Q: The target is a DUF6950 domain-containing protein: MIRVSDWETRLSEYIAAMRLEPFAWGQNDCCTFSAGAIEAITGTDPMPEFRGKYDTALGAARTLDGKTLEEVLDAKFDEIPIGFAQRGDLAMFDGCVGVIGGDYGWFVSEDGLERIKRPLWDKAWGVGRG

The starting binder is a nanobody: QVQLQESGGGLVQAGGSLRLSCAASGNIDNLFITGWYRQAPGKEREFVAGINLFGRIKYADSVKGRFTISRDNAKNTVYLQMNSLKPEDTAVYYCAVGRLPRFGSEESYRYWGQGTQVTVSS

Modelled complex:
Amino acid sequence: MIRVSDWETRLSEYIAAMRLEPFAWGQNDCCTFSAGAIEAITGTDPMPEFRGKYDTALGAARTLDGKTLEEVLDAKFDEIPIGFAQRGDLAMFDGCVGVIGGDYGWFVSEDGLERIKRPLWDKAWGVGRG
Amino acid sequence: QVQLQESGGGLVQAGGSLRLSCAASGNIDNLFITGWYRQAPGKEREFVAGINLFGRIKYADSVKGRFTISRDNAKNTVYLQMNSLKPEDTAVYYCAVGRLPRFGSEESYRYWGQGTQVTVSS
């Protein structure tokens, strides 16, 4: 995947649109939110198997087809050092994936997006960097 | 509604082992995380271990290497294997479940068990 030339603006518009969206499995969960962010910055949905395909936590887990979320992300993206990760890359915090905005990542919560600072991240992946 | 049934607590000598179980029943389709918390007398409740349906596992530093969390999806049951127990592990252990993927705070867990006592004698 390659980032589109105006990816920064597209990511900002996506985050603004999603800022107050409530959590909903299959529509706005950590997988679908992060996939939407990647689609905004690259033009490609990296996880088309997720959006609209389930509406429960169990349904989301079944979509992983026996793999962990980390294993699915490792298969789709390259891991990078957390200190090297930049805006538009992915971060994992507390079992959930989110999109990096800078010194913090955007992660879904019950009633919108939450900012989780870089020292709390467990792992990071590069998105569309070349 | 969700009901949680904890079991496996008891009295054990230091260095011994216990296995706790947390069985969930009821409307469980939107439960995603299961966590174990513990509370010793006069202390705040603290996180011990968590597991989610995406396969992510997290341990508190104080139990890492001694405790193992696991999940049997067919039985909707989460286990906490506690090895090399120490007197400071003495506490009431609570199973908790929630619908969000995060382990980090008690607000993530909507349903809590009644607790099971673990006592480690020296």

How does it sit on the target?

A: It has no reliably predicted placement. All structures and binding changes here come from computation, not measurement. Numbering runs sequentially along each chain, and the parent sequence means the best design so far.

Q: Would Phe32→Ile in CDR1 with Phe103→Arg in CDR3 mature the binder's affinity?

A: No, predicted affinity erodes. The placement stays uncertain, so contacts cannot say why.

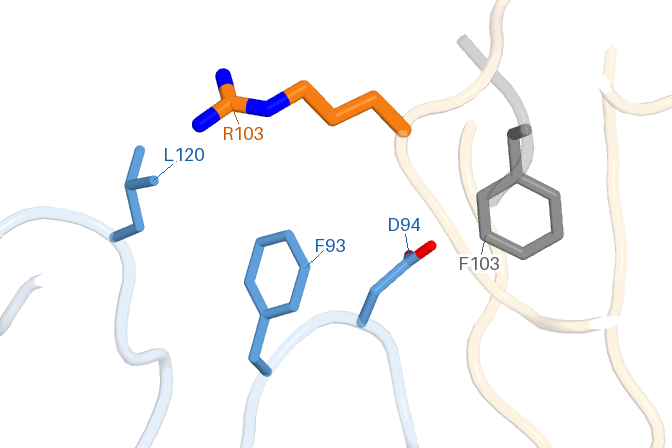
Phe103→Arg near target Phe93, Asp94 and Leu120, with the old binder overlaid on the new pose (old side chain gray, new orange, target blue). Dashes in these pictures mark polar contacts in a single prediction; a bond that most other predictions lack is treated as absent in the text.

Q: What follows from Leu53→Phe in CDR2 with Leu100→Tyr in CDR3?

A: Decline, by prediction. Adding two aromatic rings leaves the nanobody without a clear site.

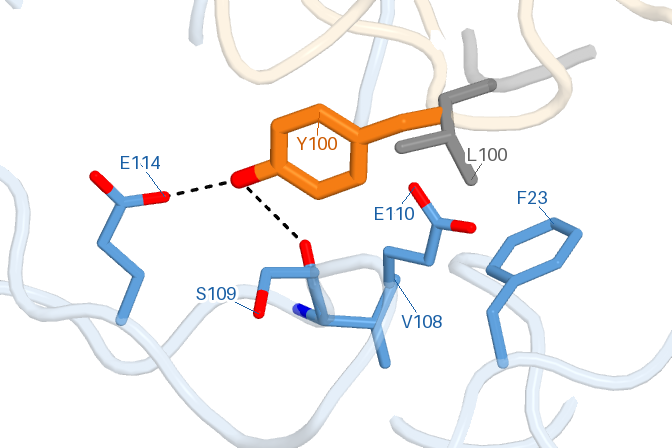
Leu100→Tyr near target Phe23, Ser109 and Glu110.

Q: Is Leu31→Pro in CDR1 with Phe103→Ile worth making?

A: Probably not; binding is predicted to fall. Proline restricts the backbone, but there is no dependable interface to interpret.

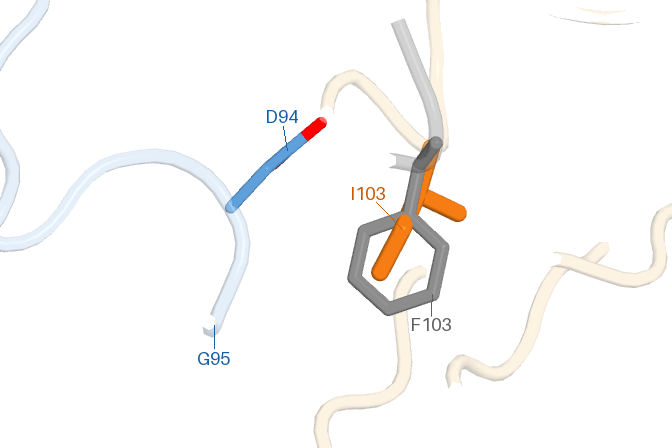
Phe103→Ile beside target Asp94 and Gly95.

Q: Does Leu53→Ser with Leu100→Met strengthen or weaken the complex?

A: It weakens the modelled complex, whose arrangement remains unresolved.

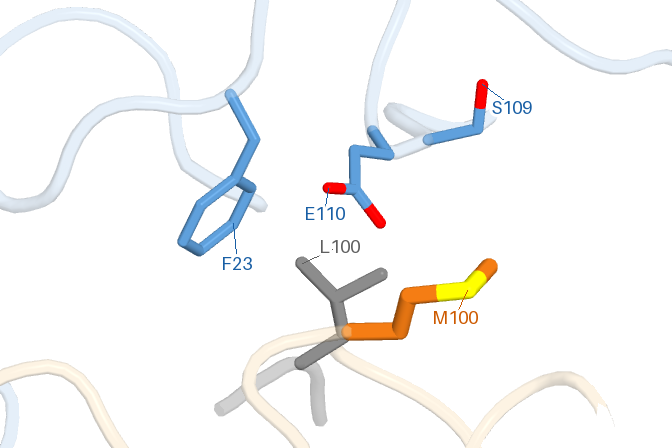
Leu100→Met near target Phe23, Ser109 and Glu110.

Q: What is the net effect of Arg99→Trp with Arg102→Lys in CDR3?

A: A net loss in predicted binding, again without trustworthy contacts to explain it.

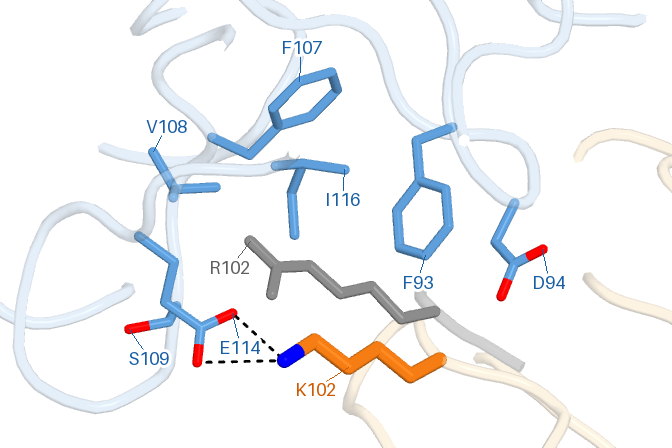
Arg102→Lys near target Phe93, Val108 and Glu114.

Q: Would Asp29→Asn in CDR1 with Leu53→Val count as affinity maturation?

A: No, computed affinity drops, and no clear placement emerges. The starting design is still the parent sequence.

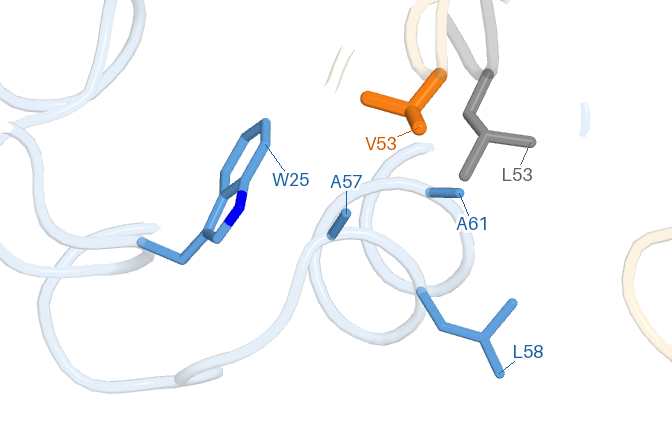
Leu53→Val near target Trp25, Ala57 and Ala61.

Q: How would you sum up Phe54→Tyr in CDR2 with Pro101→Gly in CDR3?

A: A large predicted improvement. The nanobody now has a defined position, with its Tyr54 nestled against target Cys30, Cys31, Ala60, Leu64, Leu69 and Cys96, a mostly nonpolar patch suited to a ring. Its backbone also hydrogen-bonds to that of Leu69. Binder Gly101 makes no lasting contact, though losing proline may let CDR3 adopt a better shape. Either replacement could be responsible, and both carry forward.

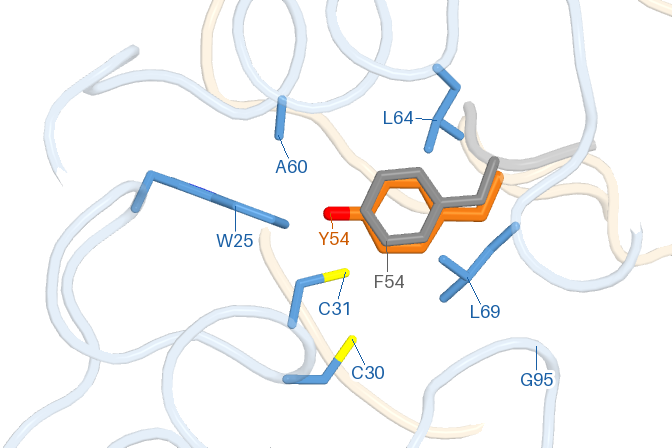
Phe54→Tyr among target Cys30, Cys31, Ala60, Leu64 and Leu69.

Q: What about Leu100→Gln with Ser105→Arg in CDR3? Worth it?

A: Probably, yes; a gain in binding is predicted. Gln100 keeps leucine's contacts with target Phe23 and Glu110 and trades Trp25 for Ser109. Where serine has no steady partner, Arg105 forms a salt bridge with target Glu114. Binder Arg102 also gains a hydrogen bond to the backbone of target Val108. The pair plausibly suits this acidic region better, and both join the parent sequence.

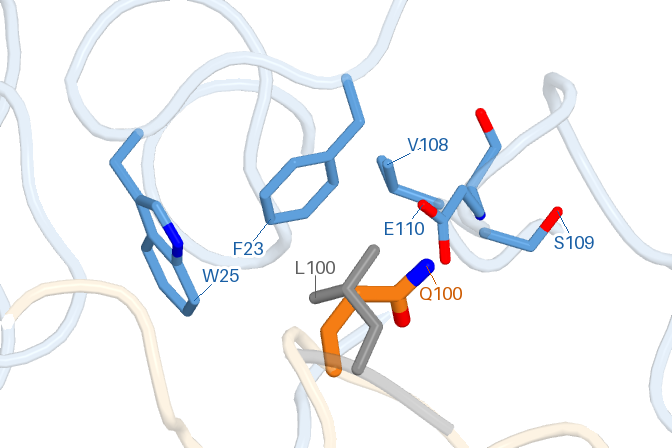
Leu100→Gln near target Phe23, Trp25, Ser109 and Glu110.

Q: Is the complex stronger or weaker with Gln100→His and Phe103→Tyr?

A: Much weaker, as modelled. His100 keeps target Phe23 and Glu110 but loses Ser109, while Tyr103 holds target Asp94 just as phenylalanine does, through packing and a backbone hydrogen bond. Binder Arg56 leaves Asp94, and binder Phe32 picks up target Ala57. These small shifts hardly explain so large a drop.

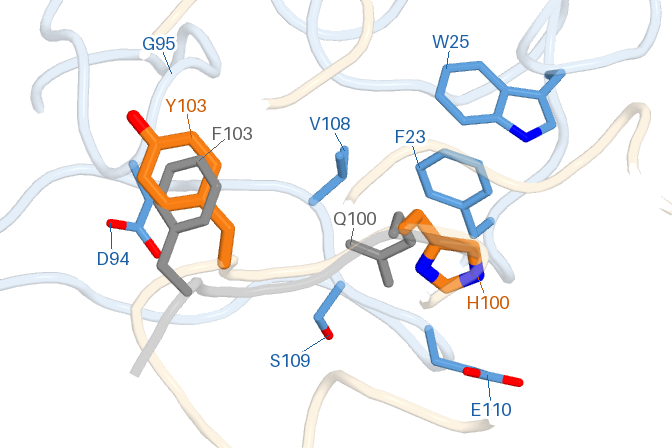
Gln100→His and Phe103→Tyr with target Phe23, Asp94, Ser109 and Glu110.

Q: On balance, what do Phe32→Tyr and, in CDR2, Gly55→Gln do?

A: They bring a large predicted loss in binding. The ring at 32 keeps target Trp25 but loses Cys96, and Gln55 rests against target Thr68, which glycine only grazes. Binder Leu53 gains Trp25. Binder Tyr54 gains target Gly95 but loses Cys31, Ala60 and the backbone bond to Leu69, suggesting that it is unseated.

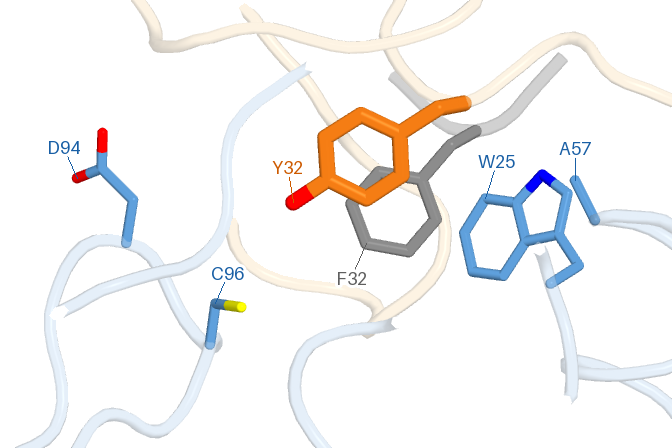
Phe32→Tyr near target Trp25, Ala57 and Cys96.

Q: Would Asn30→Ile in CDR1 with Gly55→Leu be affinity-maturing?

A: No, expected affinity falls sharply. Binder Asn30 lies against target Thr56 and hydrogen-bonds to the Ala57 backbone; isoleucine's side chain cannot make that bond and merely brushes Ala57. Leu55 skims target Gly66 and Thr68. Binder Tyr54 again loses target Cys31 and the Leu69 bond, so a side chain at 55 may disturb its neighbor, although neither variant isolates this.

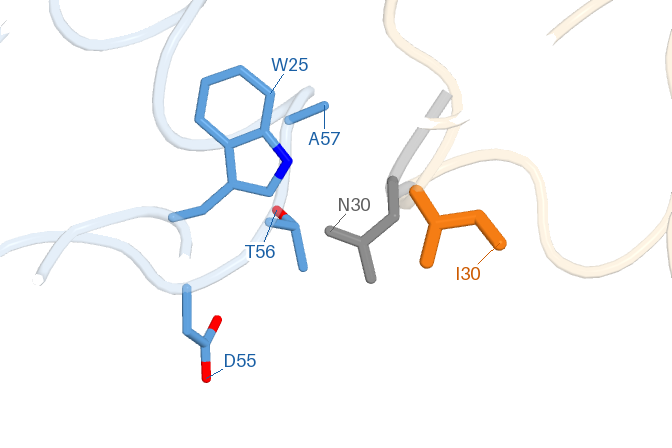
Asn30→Ile beside target Thr56 and Ala57.

Q: A verdict on Arg99→Asn with Arg102→Phe?

A: Improvement, the prediction says. Arg99's salt bridge to target Glu110 gives way to Asn99 packing and hydrogen-bonding with both Trp25 and Glu110. Phe102 gives up arginine's bridge to target Glu114 and bond to Val108, but extends its packing from Phe93 to Asp94, Cys96, Ser109 and Glu114. Binder Gln100 stops packing against target Glu110 and reaches Trp25 and Cys30, bonding to the latter's backbone. Closer fit seems to outweigh two lost salt bridges. This variant becomes the parent sequence.

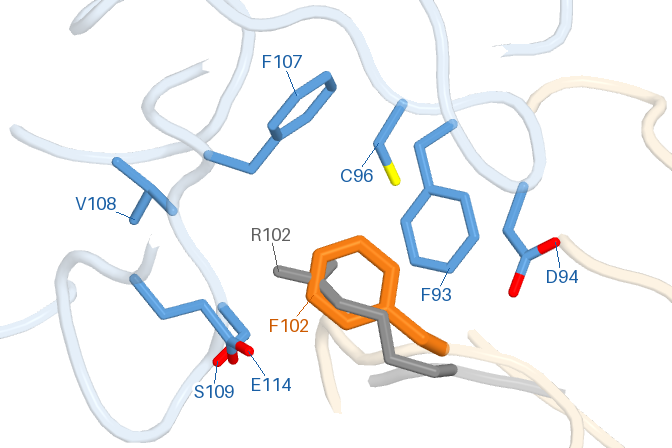
Arg102→Phe among target Phe93, Asp94, Cys96, Ser109 and Glu114.

Q: Is Tyr54→Ser with Gly101→Leu worthwhile?

A: Probably not; binding is predicted to fall steeply. The nanobody no longer has a reliable placement. Serine probably cannot fill tyrosine's space, and leucine may crowd a spot where glycine just touches target Cys96 and Ser109.

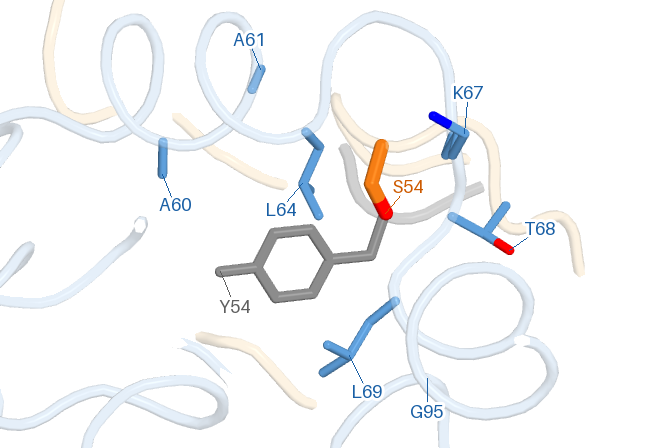
Tyr54→Ser near target Ala60, Leu64 and Leu69.

Q: Do Tyr54→Gly and Phe102→Tyr tighten or loosen the complex?

A: They are predicted to loosen it greatly. Gly54 loses the ring's packing and the backbone bond, leaving faint contact with target Leu64, Lys67 and Thr68. Tyr102 bonds to the target's Val108 backbone but packs only against Phe93 and Cys96. Binder Phe32 swaps target Cys96 for Ala57, and binder Asn52 and Arg56 let go of target Asp94, with Arg56 bridging to Glu70 instead. The emptied nonpolar patch likely contributes.

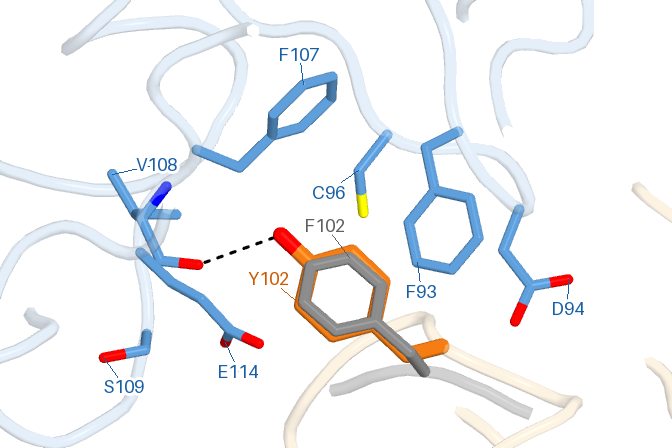
Phe102→Tyr near target Phe93, Cys96 and Val108.

Q: What is the net result of Leu53→Val with Tyr54→Trp?

A: A net loss in computed binding. Val53 adds target Ala60 to Ala57 and Ala61. Trp54 keeps tyrosine's contacts and adds target Trp25, Asp29, Gly95 and Cys96. Binder Gln100 regains packing against target Glu110, but binder Asn99 loses both hydrogen bonds and its Trp25 packing. Those losses may cost more than the added contact returns.

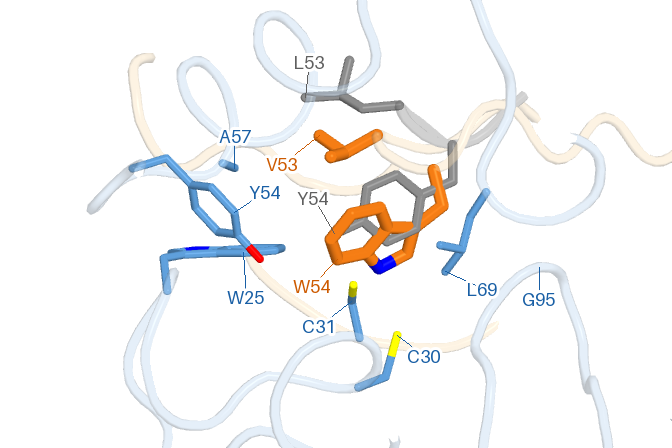
Binder Tyr54→Trp and Leu53→Val with target Trp25, Cys30, Ala57 and Leu69.

Q: Which design comes out best overall?

A: The one combining Phe54→Tyr, Arg99→Asn, Leu100→Gln, Pro101→Gly, Arg102→Phe and Ser105→Arg. It has a confidently modelled interface and far better predicted binding than the start: QVQLQESGGGLVQAGGSLRLSCAASGNIDNLFITGWYRQAPGKEREFVAGINLYGRIKYADSVKGRFTISRDNAKNTVYLQMNSLKPEDTAVYYCAVGNQGFFGREESYRYWGQGTQVTVSS

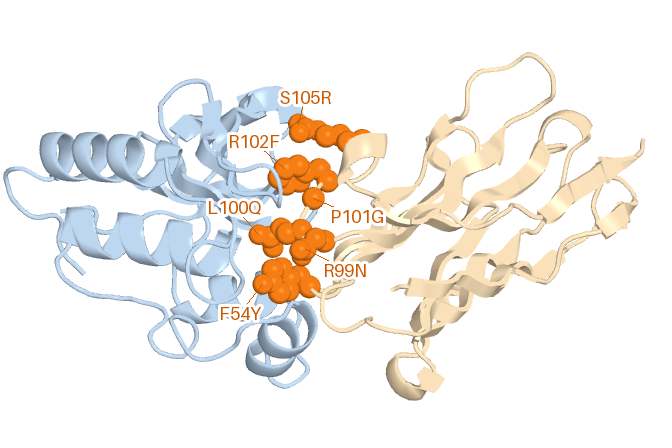
The whole final complex, with the target pale blue, the binder pale orange and side chains that differ from the start as orange spheres.

Q: What does this target want from a binder?

A: Because the replacements come in pairs, individual preferences are inferred. The predictions favor two aromatic anchors: Tyr54 in the nonpolar patch around target Leu64 and Leu69, and Phe102 against target Phe93 and Cys96. They favor neutral amides at binder 99 and 100, hydrogen-bonding around target Trp25, Cys30 and Glu110, and at binder 30, bonding to target Ala57. Binder Phe32, Leu53 and Phe103 add packing. Positive side chains meet the target's acids: Arg56 with Asp122, Lys58 with Asp94, Arg105 with Glu114, and Arg110 with Glu110 and Asp111.

The predictions lean against shrinking or enlarging binder Tyr54, replacing the glycines at 55 and 101, or putting tyrosine at 32, 102 or 103. Extra contact appears to be a poor trade when it unseats Tyr54 or breaks the hydrogen bonds of Asn99.